The target is a glyoxalase-like domain-containing protein from Bacteroidota.

Target sequence: MPLGIKQTVPFLTVADTDASLRFYLDGLGFSIVHEWRPRGRIEWCMIRRDEGFLMMQEPAPDYTGTLPEPRGQGVVVIFLCEDALVLYHEARERNIPVSEPFVGNNLWVVSFTDPDGYRIDFESETDVPEETTYTEWLASRNSTL

Starting minibinder sequence: SESFEEVLKEALERLRSEFPDFRIDASVTEDAAGDDVAVIWLKDKDNKFLGYIWLLDDMTFSFLRLDSDDANRKAETVDELIELVKELQ

Structure prediction before any mutation:
Amino acid sequence: MPLGIKQTVPFLTVADTDASLRFYLDGLGFSIVHEWRPRGRIEWCMIRRDEGFLMMQEPAPDYTGTLPEPRGQGVVVIFLCEDALVLYHEARERNIPVSEPFVGNNLWVVSFTDPDGYRIDFESETDVPEETTYTEWLASRNSTL
Amino acid sequence: SESFEEVLKEALERLRSEFPDFRIDASVTEDAAGDDVAVIWLKDKDNKFLGYIWLLDDMTFSFLRLDSDDANRKAETVDELIELVKELQ
Repeated sequence: MPLGIKQTVPFLTVADTDASLRFYLDGLGFSIVHEWRPRGRIEWCMIRRDEGFLMMQEPAPDYTGTLPEPRGQGVVVIFLCEDALVLYHEARERNIPVSEPFVGNNLWVVSFTDPDGYRIDFESETDVPEETTYTEWLASRNSTL
Repeated sequence: SESFEEVLKEALERLRSEFPDFRIDASVTEDAAGDDVAVIWLKDKDNKFLGYIWLLDDMTFSFLRLDSDDANRKAETVDELIELVKELQ
């Protein structure tokens, strides 16, 4: 019987789920699919956009350990999608901080840094030449010739 | 003309000076292109988060305030950023 892995779900420790939800739901168009409110606030949730999932959780109130700063060093969450530039435009319209897209490894790369410092990238396939920036690409597309 | 480090330093100095009752911390990381990104945390004296500020390599700020459902506000200078943060008071 094959193992049958269905998906991978990144699970982020966050300082404040309200701030994260403002970023991911209001900013990036995710929706909550599951939540846990042990003390009246969301302390854990699973969020989704299309088939992309994230979990997040605040440290327990009695947690006495130290969380690394900045968070997520050495890890990037990458969502492969049909058109990452759609999210770039949505983010720009909503004033969500987003870096200028560029082409790497035959992918448009749209990069975000969330409130805790986690890097979240959206990437989609393209035939545009390597290392082309969004500004360069836009200029070539707006040519009337 | 100002570098990312100079703008970040000015922003932190001004935020701490103008809002002495806030607890203000920052973290710097890189985006996928290797360009600098800073996230600034604004907290009250009880460590409750008040808002978040991003500084991108193009020297623009984005401000998320937690006391309302307002969309993020953009600022292109430290002076503009300070005026946005004053709205928390």

All structures and binding outcomes here are computed predictions, with no experimental measurement behind them.

The first mutant carries Ala32→Asn and Asp70→Tyr, both in binder loops. It seems from the prediction that this pair, when placed in the starting design, is highly unfavorable to binding. Ala32 originally rests against target Phe102 and hydrogen-bonds through its backbone to target Ser111, while the backbone of Asp70 bonds to target Arg22. The mutant has no reliable bound structure. Larger side chains may disturb either loop, but the two effects cannot be separated.

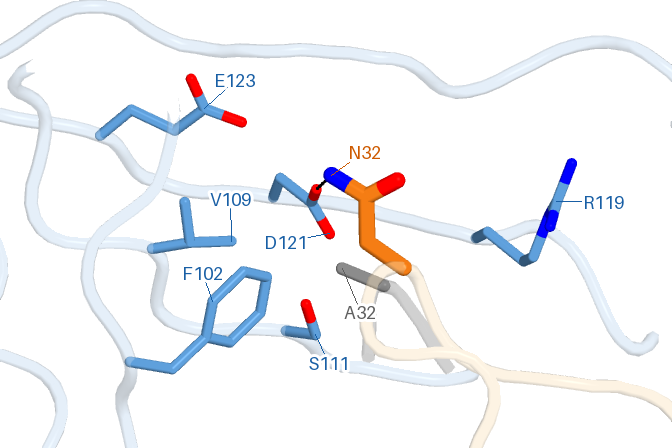
Ala32→Asn near target Phe102, Ser111 and Arg119, with the old side chain in gray, the new one in orange and target residues in blue. These views use one predicted model apiece and draw its polar contacts as dashes; the text follows the consensus of the predictions, so the two can differ.

Phe22→Leu and Leu56→Lys on the binder send predicted binding far below that of the running best, still the starting design. The model cannot place this mutant with confidence. Leu56, on the binder's third strand, normally lies against target Pro97, a nonpolar ring that is a poor partner for a charged lysine. Phe22, in a loop, makes no steady target contact, so any harm there would probably come through the binder's own fold.

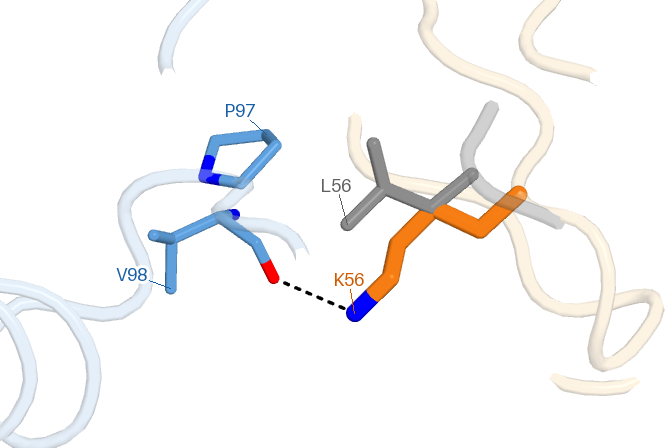
Leu56→Lys beside target Pro97 and Val98.

The Val39→Tyr, Ser62→Ile form of the binder is predicted to grip the target much less tightly, and its position is left uncertain. In the running best, Val39 on the second strand meets target Pro115. Ser62 on the fourth strand touches target Pro97 and hydrogen-bonds to the backbone of target Asn95. Tyrosine may be too bulky for the valine's place, and isoleucine has no hydroxyl to make the serine's bond.

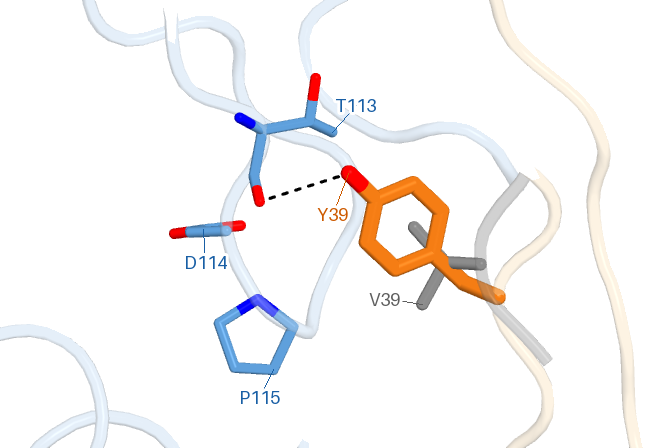
Val39→Tyr beside target Thr113, Asp114 and Pro115.

Benchmarked against the running best, the Leu56→Met variant ranks about equally for predicted binding. Methionine keeps the leucine's contact with target Pro97 and also reaches target Val98. This third-strand position apparently accepts another flexible, nonpolar side chain, although the added contact brings no clear benefit. Leucine stays.

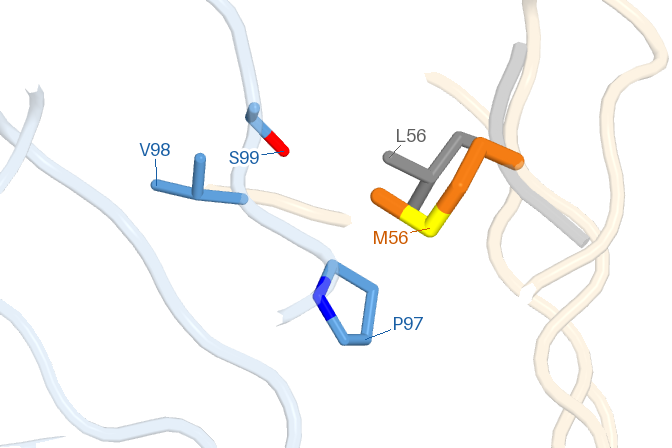
Leu56→Met with target Pro97, Val98 and Ser99.

The model estimates that Phe49→Tyr diminishes binding. In this binder loop, both rings lie against target Ala15 and Asp16. The added hydroxyl could be costly to shield from water without a hydrogen-bond partner, but the unchanged contacts do not explain the loss. Phenylalanine is retained.

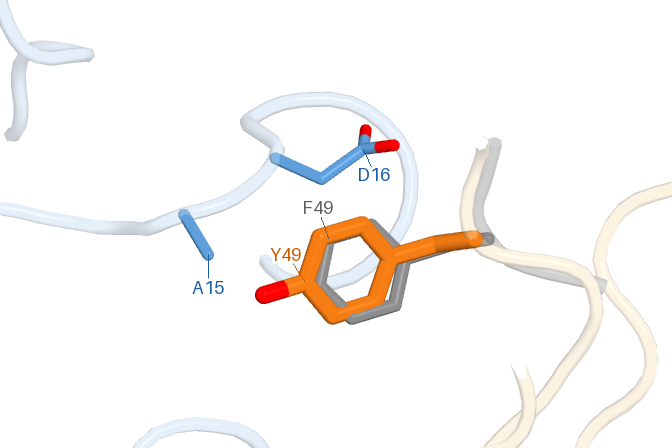
Phe49→Tyr next to target Ala15 and Asp16.

It seems that Arg65→Met with Leu66→Thr, when modelled in the running best, is very unfavorable to binding. Arg65 ends the binder's fourth strand and offers a backbone hydrogen bond to target Arg22, and Leu66, in the following loop, covers target Ala19. No dependable complex emerges for the mutant. The smaller, more polar threonine may cover that helical surface poorly, though the loss of the binder's arginine could matter too.

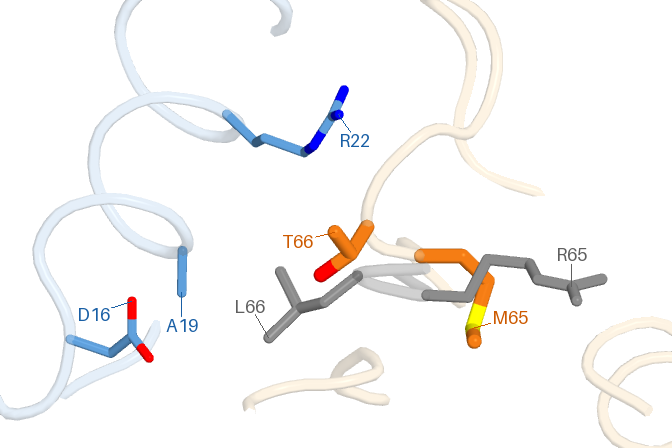
Arg65→Met and Leu66→Thr near target Asp16, Ala19 and Arg22.

With Tyr52→Ala and Ser62→Arg on the binder, predicted binding is sharply down from the running best, and the docking is uncertain. Tyr52, on the third strand, normally spans target Ala19 and Pro115, which a lone methyl group is unlikely to do. Arginine meanwhile puts a long, charged chain where the small serine bonds to the backbone of target Asn95. Either substitution could account for the result.

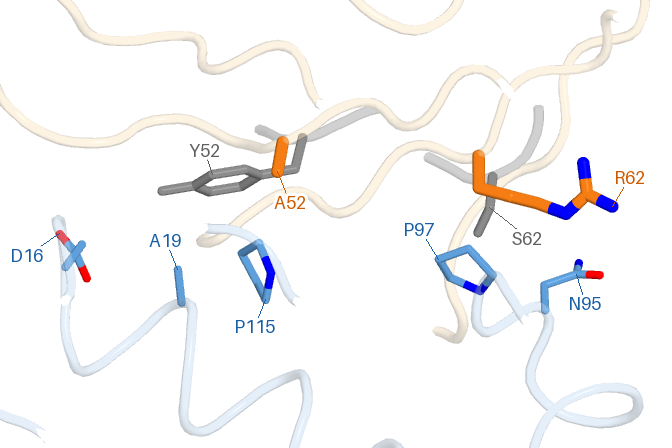
Tyr52→Ala and Ser62→Arg among target Ala19, Asn95, Pro97 and Pro115.

The Thr29→Val, Ala33→Arg form of the binder is expected to grip the target more tightly. Thr29, on the first strand, only grazes target Thr113, whereas valine settles against both Thr113 and target Pro70. Exchanging a hydroxyl for a methyl plausibly suits these carbon-rich surfaces. Arg33 keeps the loop's contact with target Phe102 and brings positive charge near target Glu100. The share due to each is unknown, and both enter the running best.

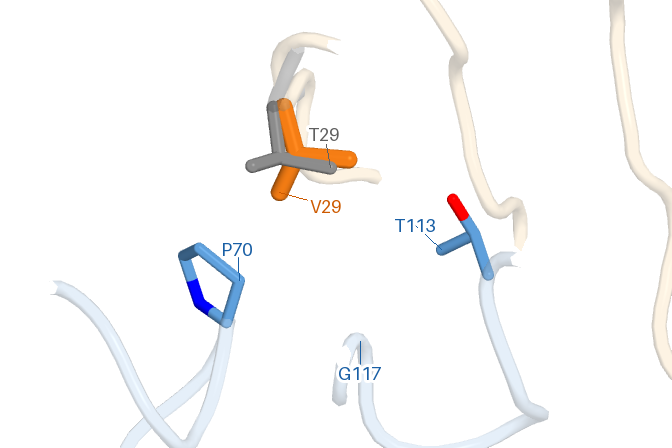
Thr29→Val with target Pro70, Thr113 and Gly117.

Set against this new running best, the Asn72→Phe, Arg73→Gln variant ranks higher for predicted binding. Asn72, in a binder loop, touches only target Asn95. Phenylalanine preserves the backbone hydrogen bond to that residue and spreads across target Arg22, Phe23, Asn95, Ile96 and Pro97. Position 73, on the fifth strand, merely brushes target Asn95 before and after. Burial of the ring in a largely nonpolar patch is the likelier explanation, though it is not tested alone. Both substitutions are carried forward.

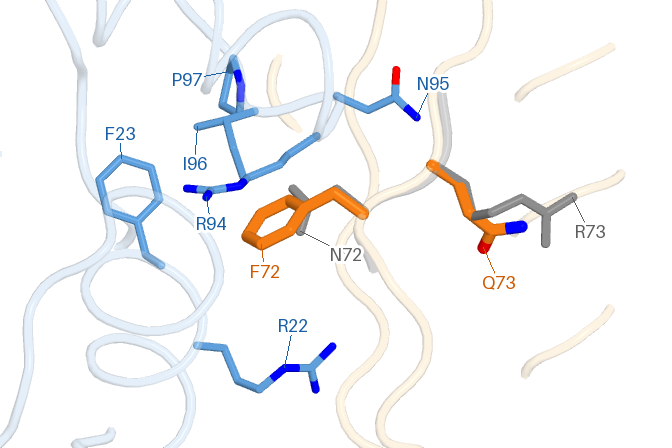
Asn72→Phe and Arg73→Gln near target Arg22, Phe23, Asn95, Ile96 and Pro97.

The model estimates that Ser62→Val together with Ser68→Glu weakens binding, so neither is kept. Valine still touches target Pro97 but gives up the serine's hydrogen bond to the backbone of target Asn95. Glu68 retains its loop's backbone bond to target Arg22, while another such bond shifts from binder Asp70 to Leu66. The missing hydroxyl is a reasonable suspect, but the altered loop may also contribute.

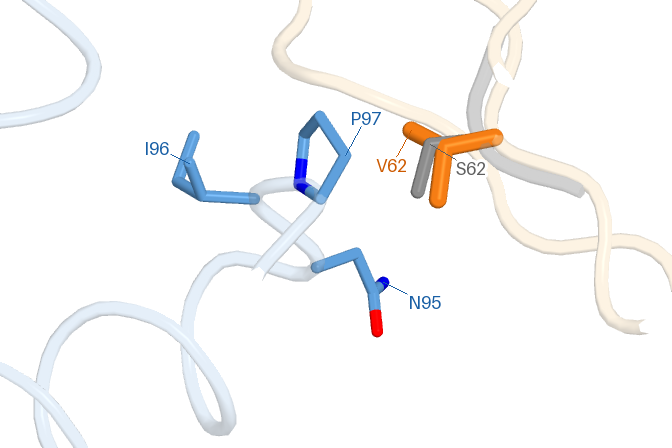
Ser62→Val beside target Asn95, Ile96 and Pro97.

Asp31→Gln, when placed in the running best, appears in the prediction to be unfavorable to binding. Asp31, on the binder's first strand, touches and hydrogen-bonds to target Ser99, and its backbone bonds to target Arg119. Glutamine trades all of this for a hydrogen bond to target Thr113. The short, negatively charged aspartate seems to fit this polar site better than a longer, neutral amide, and it remains.

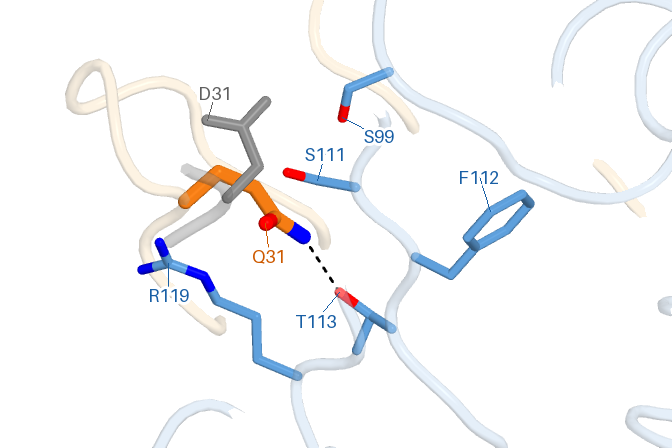
Asp31→Gln among target Ser99, Ser111, Thr113 and Arg119.

Arg33→Glu and Arg65→Thr on the binder take computed binding far below the running best. Glu33 still touches target Phe102, and Thr65 still makes the backbone bond to target Arg22, so the contacts alone do not account for the drop. Charge may be involved, since the binder loses both arginines and gains a carboxylate near target Glu100, where repulsion would be expected. Both arginines stay.

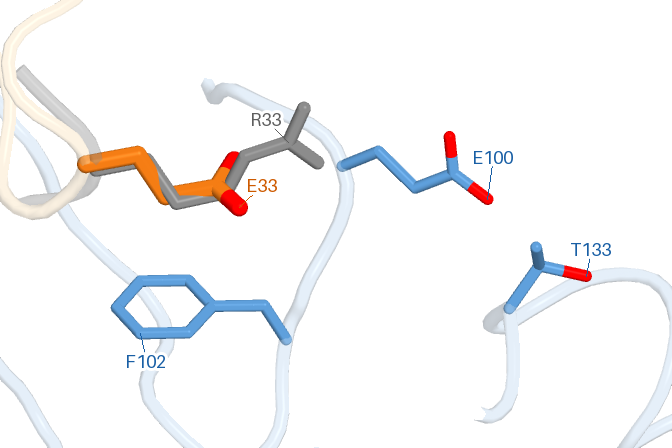
Arg33→Glu near target Glu100, Phe102 and Thr133.

The Tyr52→Glu, Ser62→Asp form of the binder is predicted to hold the target far less tightly, with no trustworthy bound arrangement. Glutamate replaces the ring that covers target Ala19 and Pro115, and aspartate replaces the serine beside target Asn95 and Pro97. Burying carboxylates against such uncharged surfaces is generally costly, which may explain the outcome without showing which position matters more.

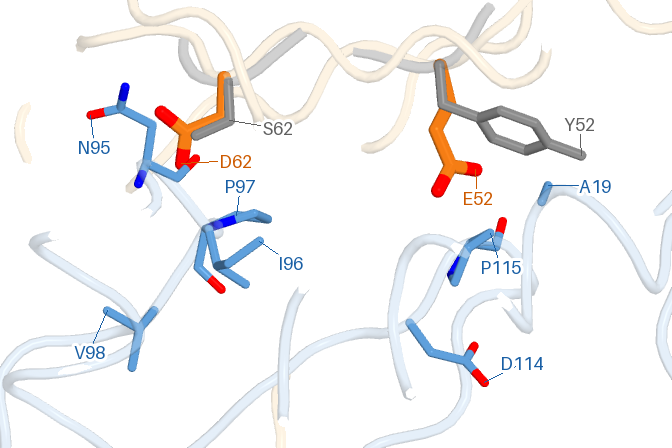
Tyr52→Glu and Ser62→Asp, laid onto the earlier design's pose, near target Ala19, Asn95, Pro97 and Pro115.

Compared with the running best, the Ala32→Tyr variant ranks lower for predicted binding. The alanine's contact with target Phe102 and backbone bond to target Ser111 disappear, and tyrosine finds no steady partner. Neighboring binder Asp31 also rearranges, leaving target Ser99 and exchanging its backbone bond to target Arg119 for a salt bridge. This loop position seems to need a small residue, a reading consistent with the earlier mutant containing Asn32. Alanine is kept.

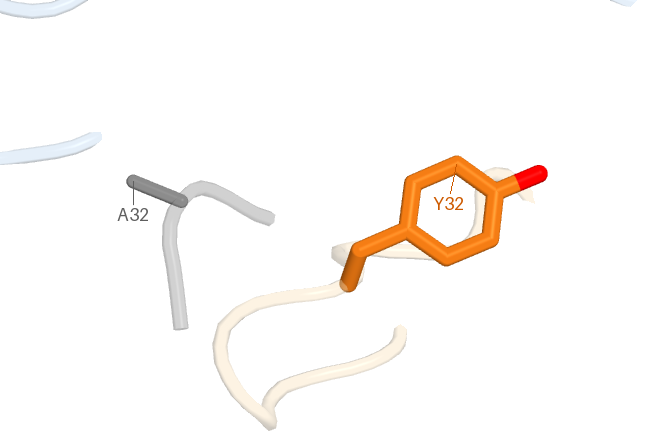
Ala32→Tyr, with the old binder laid onto the new pose and no target residue close enough to be drawn.

The model estimates that Ser27→Phe boosts binding. On the binder's first strand, serine reaches only target Pro70, while the phenyl ring also lies against target Asp116 and Gly117. Binder Val39 regains its contact with target Pro115 as well. Because glycine has no side chain, it leaves backbone exposed for a flat ring to cover, which may underlie the gain. Phe27 joins the running best.

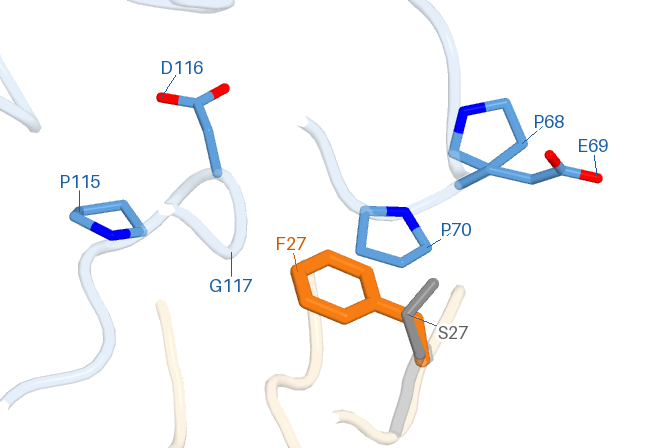
Ser27→Phe with target Pro70, Asp116 and Gly117.

It seems that Trp41→Ala with Phe49→Tyr, when modelled in the running best, is largely inconsequential for binding. Trp41, on the second strand, hydrogen-bonds to the backbone of target Pro115, whereas alanine makes no lasting contact. Tyr49 keeps the contacts with target Ala15 and Asp16, and binder Phe27 now also reaches target Glu69. Phe49→Tyr alone lowers predicted binding in the starting design, so its effect may depend on its neighbors, and the tryptophan's bond appears dispensable in this setting. Neither substitution is adopted.

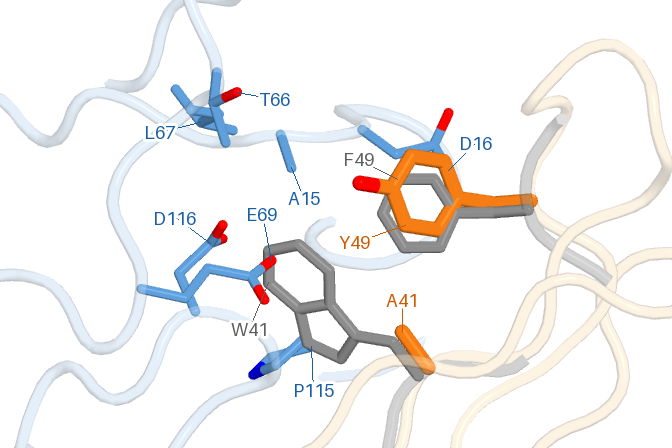
Trp41→Ala and Phe49→Tyr near target Ala15, Asp16, Glu69 and Pro115.

The best design overall carries Ser27→Phe, Thr29→Val, Ala33→Arg, Asn72→Phe and Arg73→Gln. It is predicted to bind far better than the starting design, and its interface is modelled with confidence.

Final sequence: SESFEEVLKEALERLRSEFPDFRIDAFVVEDARGDDVAVIWLKDKDNKFLGYIWLLDDMTFSFLRLDSDDAFQKAETVDELIELVKELQ

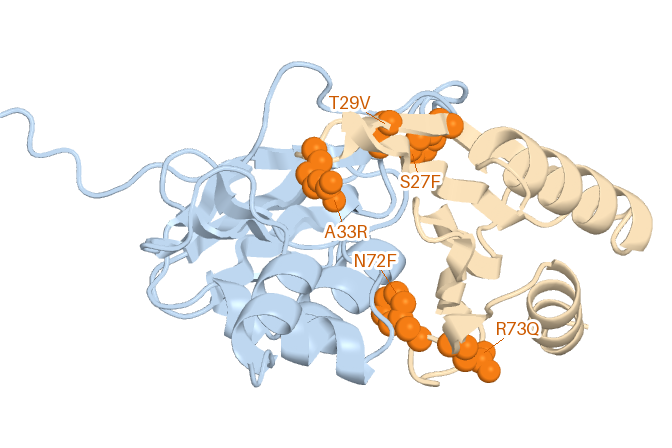
The whole final complex, with the target in pale blue, the binder in pale orange and side chains that differ from the start as orange spheres.

Against this target, the predictions favor nonpolar cover over a surface rich in proline. Binder Tyr52 and Val39 meet target Pro115, and Trp54, never varied, bridges target Phe23, Pro97 and Pro115. Leucine or methionine serves at binder position 56, while Phe49 and Leu66 cover target Ala15 and Ala19, respectively. The favored additions extend this cover, with Phe27 and Val29 around target Pro70 and Phe72 between target Phe23 and Pro97.

The polar positions appear to need a closer match. The predictions favor binder Asp31 by target Ser99 and Arg119, a small residue at 32, and Arg33, which forms a salt bridge with target Glu100 in the final model. They also favor keeping Ser62 for its bond to the backbone of target Asn95, along with the stretch from binder Arg65 to Asp70, whose backbone holds target Arg22. Every mutant that replaces binder Tyr52, Ser62 or Arg65 fares worse, though always with a second substitution present. The changes to avoid, on this computed evidence, are bulk at binder position 32, a longer neutral side chain at 31, acid near target Glu100, and charge against the nonpolar surfaces around target Pro97 and Pro115.